Target, a Rieske domain-containing protein from Actinomycetes: MRLPDPLGGGLQEVHVVTFSVAGRNNCAVIAGEPYVYARTDEGSFVMRARCPHRGGPLHLAELAPEGNRLVCPWHERKTSLTRLRQEIPAVRSGDTVTAVFPGLPDAEVCTGHRPLSADLAG

Starting minibinder, 88 residues: QPPPPGPPLDLNSPEVQALRRELDEFAANSKLSPAQKEELRNKLAAIEEEFSGTPENPEIASMSPEEKLREFRQMAESIRRQEEAKAQ

In silico complex, binder last:
């Protein structure tokens, strides 16, 4: 899908991907980067599934006791839910979510499965 | 440009096998619910998947086998600590 760039006068490409909120196809992989639909007490949103620190499984992270942050299970690094929520625009419809990923025009897109922690599985 | 990968961690080594046994004993003796035990298994499986070949993180992938074992152990210990806190 291509969008006009109002400042640059050209077309920008984004990836619009629809995937399941749960089950076998609950993970969208865009250019090798996995994303999942998180359902938390503080909101529901599409988020990256790898921790920025060393790529730990953020989809298995738990909400910190003070709230608003996820604790990566591998190195206990905390990542802000507020920031994760803002990275990927998405709209849920029933059992699917449609998200908009910025990226290279030829980036590979596929789906797969990632189990979610209880704090992310809603 | 990423550093070249180092030698892989041998997941069948006595050191990794000892860690697996320790974690299995922790899970067996814990007061974790069945759902919490499943989460523990998923977190540990993610470690093993990362180290089953060349790790996706280039910093980890370039480590020596001894450094990879240390990383594996630290990840497993972090998970165990977090799950112990839930069993309180």
């Amino acid at each position: 899908m291509r969008l006009p760039d109002p400042l640059g006068g050209g077309l920008q490409e984004v990836h619009v991907v629809t995937f399941s909120v749960a089950g076998r196809n609950n993970c969208a992989v865009i250019a090798g980067e996995p994303y999942v639909y998180a359902r938390t007490d503080e909101g529901s949103f599409v988020m990256r599934a790898r921790c920025p620190h060393r790529g730990g499984p953020l989809h298995l992270a738990e909400l910190a006791p003070e709230g608003n942050r996820l604790v990566c299970p591998w190195h206990e690094r905390k990542t802000s839910l507020t920031r994760l929520r803002q990275e990927i625009p998405a709209v849920r419809s029933g059992d699917t979510v449609t998200a908009v990923f910025p990226g290279l025009p030829d980036a590979e897109v596929c789906t797969g499965h990632r189990p979610l922690s209880a704090d992310l599985a809603g | 440009q990423p550093p070249p990968p180092g030698p892989p961690l041998d997941l069948n080594s006595p050191e990794v096998q000892a860690l697996r046994r320790e974690l299995d004993e922790f899970a067996a003796n814990s007061k974790l619910s069945p759902a919490q035990k499943e989460e523990l298994r998923n977190k540990l499986a993610a470690i093993e998947e990362e180290f089953s070949g060349t790790p996706e993180n280039p910093e980890i992938a370039s480590m020596s086998p001894e450094e990879k074992l240390r990383e594996f152990r630290q990840m497993a210990e972090s998970i165990r600590r977090q799950e112990e806190a839930k069993a309180q």

The site was mostly loops, with target P57, L60, P73 and W74 offering nonpolar surface alongside basic R50 and R54 and acidic E62 and E76. The binder met it with helices 2 and 4 and the stretch between them. All structures and outcomes here were computed, not measured. Each step was compared with the parent sequence, the best design up to that point, and every swap was on the binder.

Step 1. The K43→F variant was predicted to leave the binder far less able to bind. In helix 2, K43 had rested against target L60 and P73 while pairing with target E62. Phenylalanine cannot form that salt bridge, which may be why no reliable complex emerged.

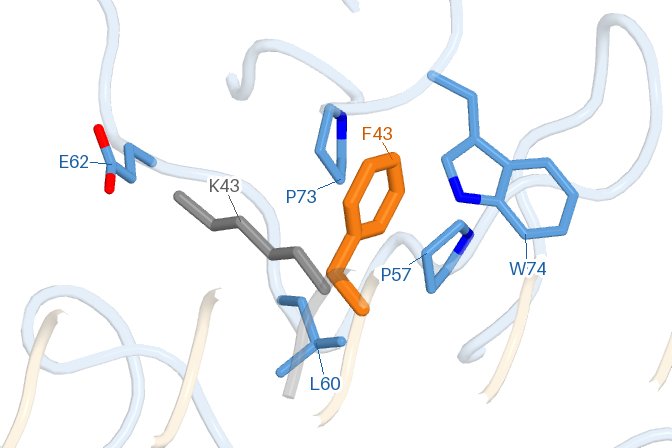
K43→F overlaid on the parent pose near target L60, E62 and P73, with the old side chain gray, the new one orange and target residues blue. The close-ups each come from a single predicted structure, whose polar contacts are dashed; the text follows the consensus of the predictions, so the two can differ.

Step 2. Modelled engagement by E39→R/N57→Y/E59→D waned sharply. Binder E39 had hydrogen-bonded to the target A118 backbone, while N57 and E59 held target R54 by its backbone and its charge. The variant could not be placed reliably, and no single swap could be blamed.

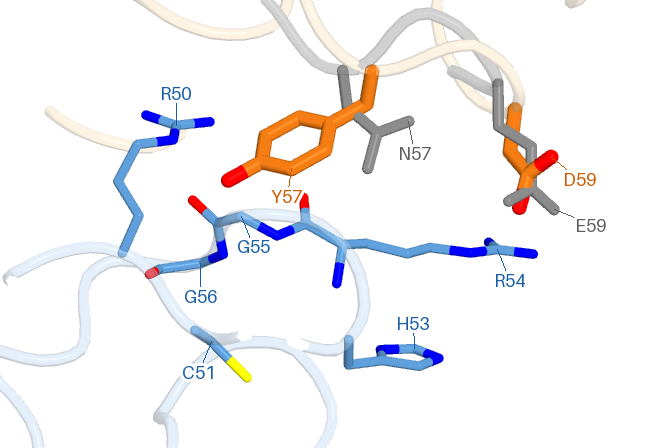
N57→Y/E59→D overlaid on the parent pose near target R50, R54 and G55.

Step 3. E50→V/Q82→F/K86→L pushed predicted binding steeply downward. Binder E50 had leaned on target W74, Q82 had hydrogen-bonded to the target P73 backbone, and K86 had paired with target E62. Nonpolar replacements cannot make those polar links, perhaps explaining the unresolved complex.

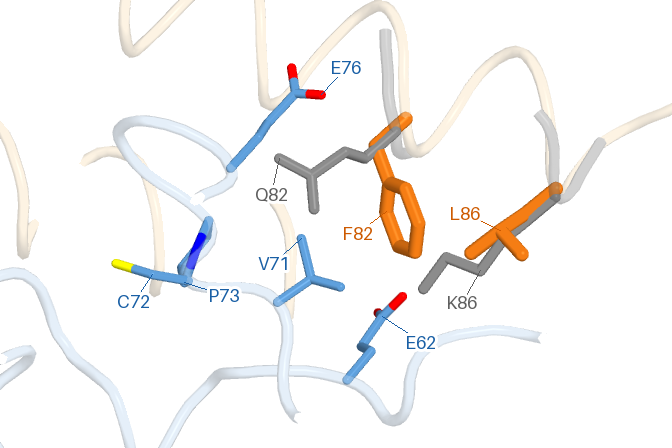
Q82→F/K86→L overlaid on the parent pose near target E62, P73 and E76.

Step 4. The K43→R/E56→I/Q82→F change seemed to hurt computed binding badly, leaving the placement uncertain. Arginine preserved a positive charge, but isoleucine gave up the binder loop's salt bridge to target R50, and phenylalanine the hydrogen bond to target P73.

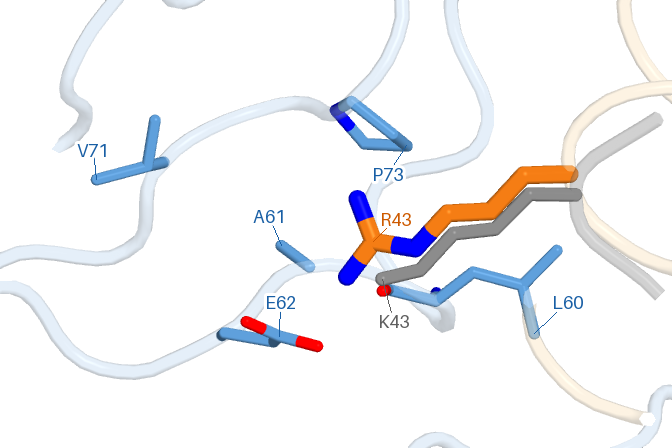
K43→R overlaid on the parent pose near target L60, E62 and P73.

Step 5. Following T54→G, predicted affinity increased, and the variant became the parent sequence. Neither residue at this loop position touched the target steadily, but the pose shifted. Binder K43 moved from target L60 and P73 to S117, binder A46 reached target L60, and binder E50 paired with target R114. Glycine's backbone freedom may have allowed this resettling.

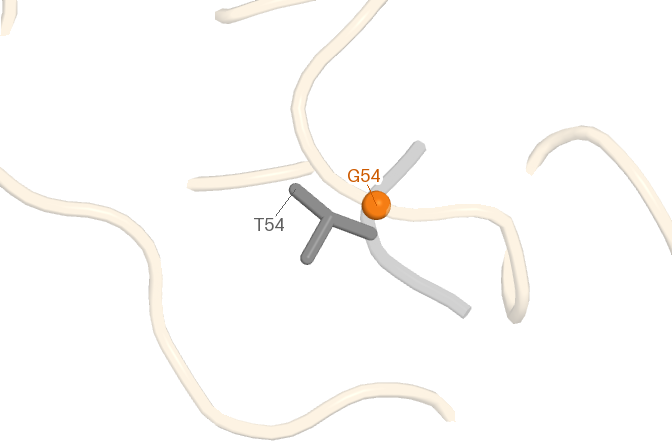
T54→G, with the old binder overlaid on the new pose and no target residue near enough to draw.

Step 6. The K43→N/I47→F/K86→H variant was expected to bind much less well. Both lysines had formed salt bridges with target E62, whereas I47 only grazed target P57 and L60. No dependable arrangement appeared, plausibly because E62 lost both charged partners.

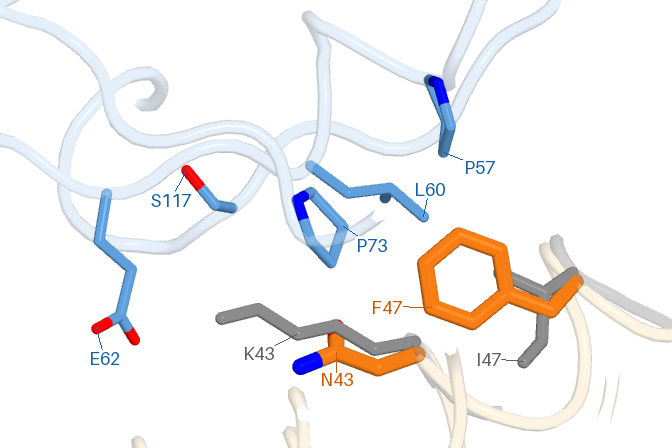
K43→N/I47→F overlaid on the parent pose near target P57, L60 and E62.

Step 7. Computed engagement by E39→D/L44→M/A46→G/E56→G intensified, and all four swaps were carried forward. The shorter D39 kept its hydrogen bond to the target A118 backbone. Binder G56 still held target R50 through its own backbone, though the glutamate's bridge to target R114 was gone. Binder M44 made no lasting contact, G46 only brushed the surface, and E50 left target R114 for P57. This step alone could not apportion the gain.

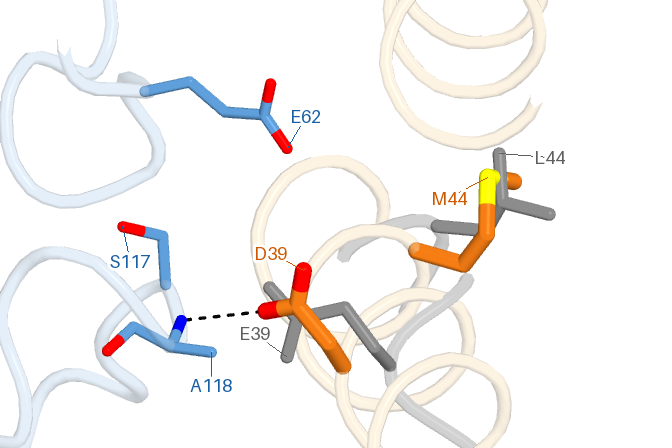
E39→D/L44→M with target E62, S117 and A118.

Step 8. I47→L/P55→G/A61→D pushed modelled binding upward, giving a new parent sequence. Binder P55 had merely skimmed target R114, but glycine there made a backbone hydrogen bond to target R50. Binder M75 also settled against target P73, while L47 hardly met the target and D61 had no stable partner. Freeing the loop from proline's rigid ring may have helped, although that swap was not isolated.

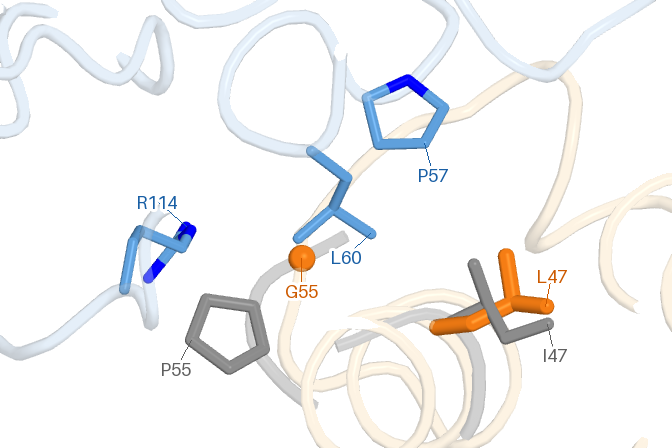
P55→G/I47→L with target P57, L60 and R114.

Step 9. The G46→A/F72→L/Q82→E/K86→L change seemed to hurt predicted binding greatly. Binder A46 gained contact with target P115, and position 72 stayed off the interface, but D39 let go of target A118. Target E62 lost its lysine partner and now lay against acidic binder E82, probably a repulsive pairing.

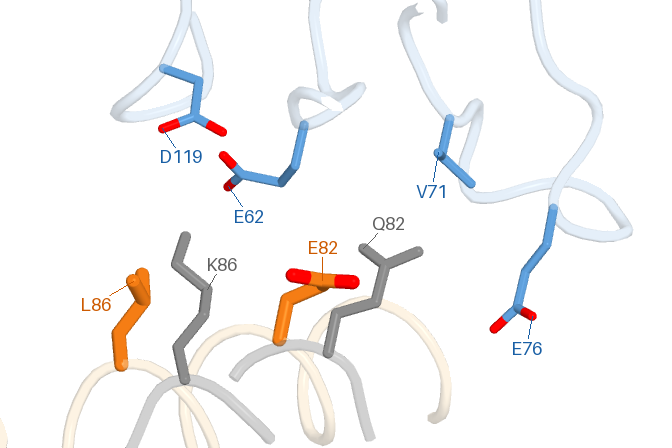
Q82→E/K86→L with target E62, V71 and E76.

Step 10. After E50→A/S52→A/S78→P/K86→A, computed affinity decreased sharply, with no trustworthy complex. Binder E50 had touched target P57, S78 had hydrogen-bonded to target E76, and K86 had paired with target E62. Besides removing a hydroxyl, proline could have distorted helix 4.

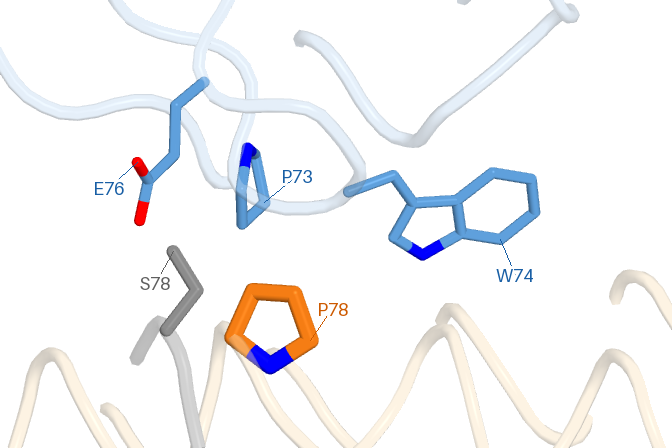
S78→P with target P73, W74 and E76.

Step 11. The M63→T variant was predicted to be far less able to bind. This loop methionine had lain against target W74. Short, branched threonine probably could not cover the indole ring as well, and the binder found no convincing position.

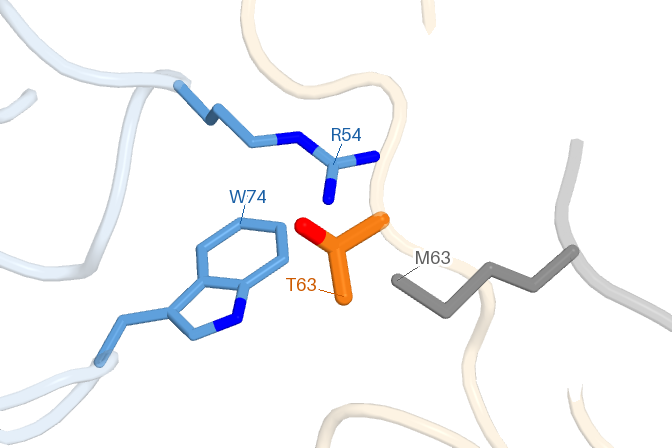
M63→T overlaid on the parent pose near target R54 and W74.

Step 12. Modelled engagement by D39→N persisted about unchanged, so the parent sequence stayed. Asparagine kept the packing and backbone hydrogen bond at target A118 and added a hydrogen bond to target E62. A negative charge here appeared dispensable, and the extra bond brought no clear benefit.

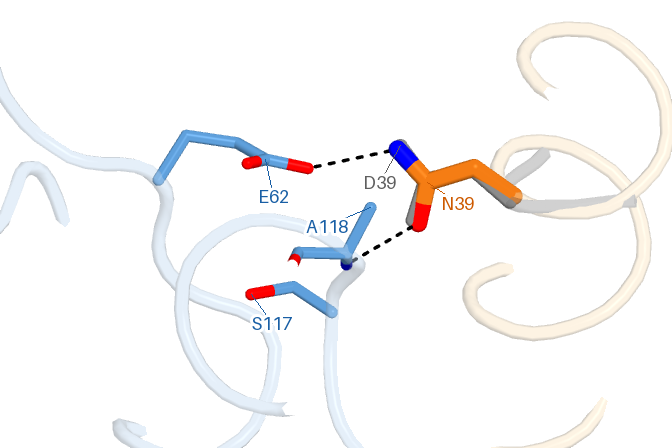
D39→N with target E62, S117 and A118.

Step 13. D39→E pushed expected binding far downward, and the fit became uncertain. With charge unchanged, the extra methylene presumably suited the approach to target A118 poorly. Glutamate had made that contact in earlier parents, so the preference for a short side chain apparently depended on the intervening swaps.

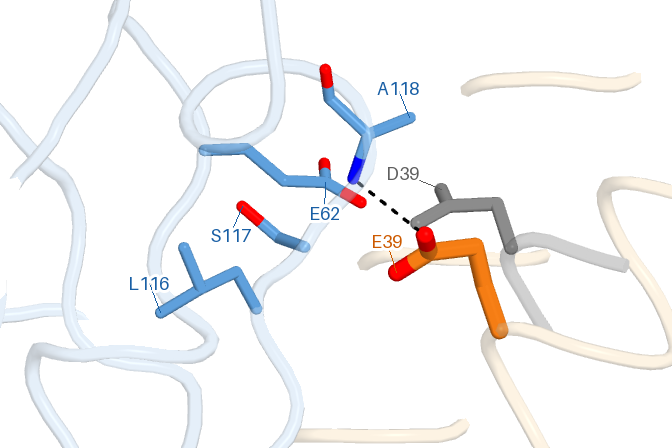
D39→E with target E62, L116, S117 and A118.

Step 14. The K43→A/G56→S/I60→W/K86→H change seemed to hurt modelled binding severely. The original residues had met target S117, R50, W74 and E62, respectively. Tryptophan in helix 3 might have crowded target W74, but the new contacts could not be established.

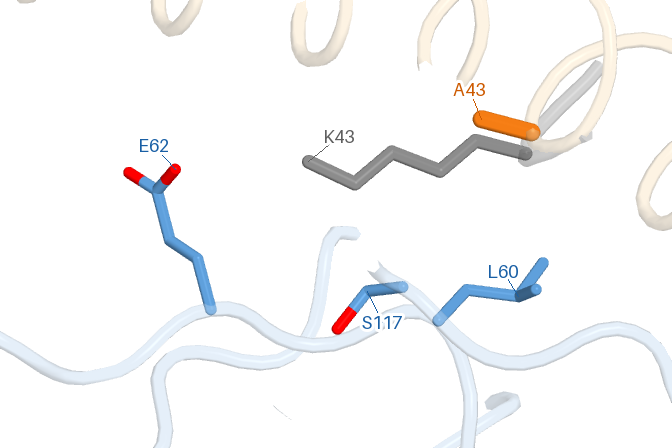
K43→A overlaid on the parent pose near target L60, E62 and S117.

Step 15. Following G54→E/N57→S/E59→S/K86→P, predicted affinity decreased. Binder S57 retained the hydrogen bond to the target G55 backbone, and S59 found the backbone of target R54. However, the salt bridges from positions 59 and 86 to target R54 and E62 disappeared, perhaps outweighing new links to target R114.

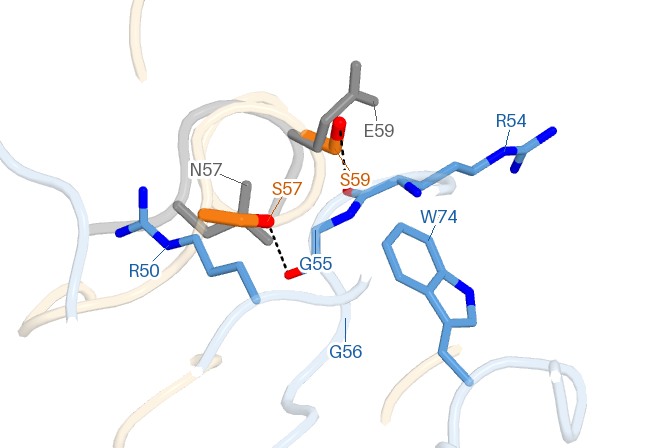
N57→S/E59→S with target R50, R54, G55 and W74.

Step 16. The G54→W/E71→Q/R81→N/Q82→H variant was expected to bind far more weakly. In helix 4, E71 had hydrogen-bonded to target W74, R81 had paired with target E76, and Q82 had touched target E62. Lost charge pairing or a stiffer, bulkier loop could explain the result, but the structure was too uncertain to tell.

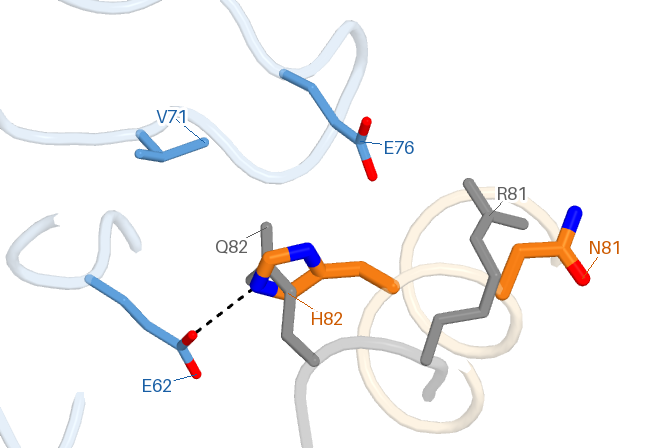
Q82→H/R81→N with target E62, V71 and E76.

Step 17. Computed engagement by K43→F/N57→W/R81→K waned greatly, without a settled binding mode. Lysine kept the charge that had faced target E76. The aromatics replaced polar residues beside target S117 and G55, where they may have been too bulky.

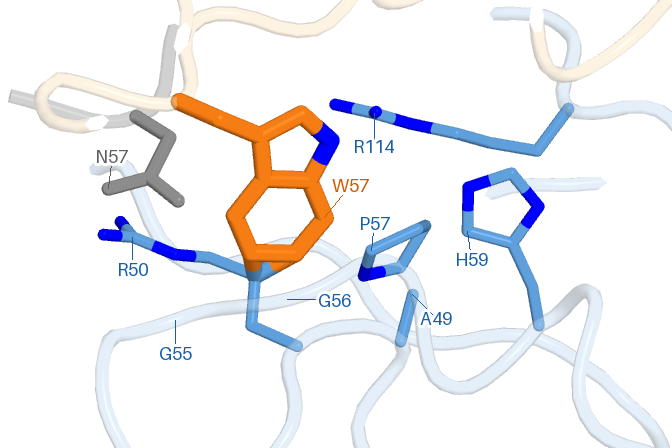
N57→W with target R50, G55, G56 and P57.

Step 18. N42→D/L47→Y/N57→R/Q82→M pushed predicted binding strongly downward. Binder N42 and L47 had made only glancing contact, N57 had bonded to the target G55 backbone, and Q82 had rested on target E62. With no credible complex to inspect, the cause remained open.

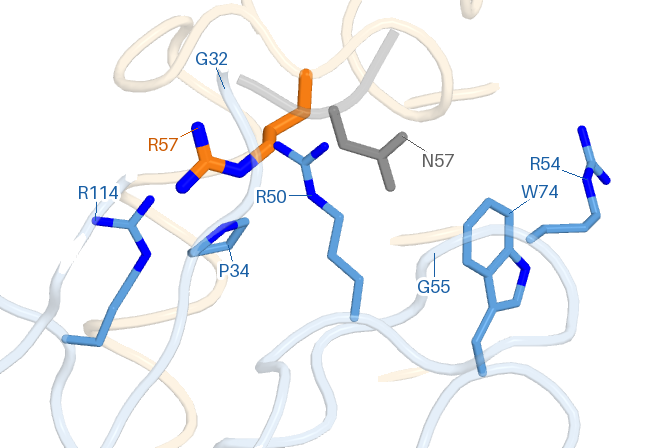
N57→R overlaid on the parent pose near target R50, R54 and G55.

The best design came from step 8. It carried E39→D/L44→M/A46→G/I47→L/T54→G/P55→G/E56→G/A61→D and was predicted to bind far better than the start, through a confidently modelled interface.

Final sequence: QPPPPGPPLDLNSPEVQALRRELDEFAANSKLSPAQKEDLRNKMAGLEEEFSGGGGNPEIDSMSPEEKLREFRQMAESIRRQEEAKAQ

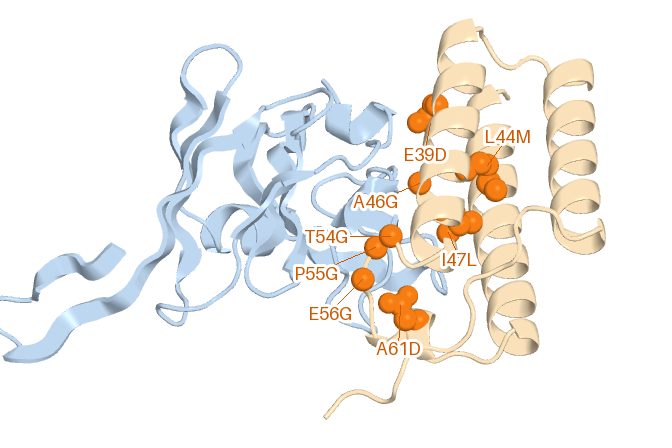
The whole final complex, with the target pale blue, the binder pale orange and side chains that differ from the start as orange spheres.

Overall, the predictions favored nonpolar cover for target P73 and W74, supplied by binder I60, M63, M75 and I79, with methionine clearly preferred to threonine at 63. Around that patch they favored complementary charges: binder E59 for target R54, R81 for target E76, and K86 for target E62, although none was tested alone. Binder E71 and S78 added hydrogen bonds to target W74 and E76.

They also favored glycines at binder positions 54 to 56, presenting backbone to target R50, followed by a small polar residue at 57. Only G54 was shown to help by itself. In helix 2, the final design suited aspartate or asparagine at 39, against target A118, and lysine at 43. The changes to avoid were lengthening D39 in that design, replacing K43 and putting threonine at 63. On the weaker evidence of combined swaps, the predictions also disfavored bulk at 57, replacing Q82, proline in helix 4 and stripping away the final interface's salt bridges.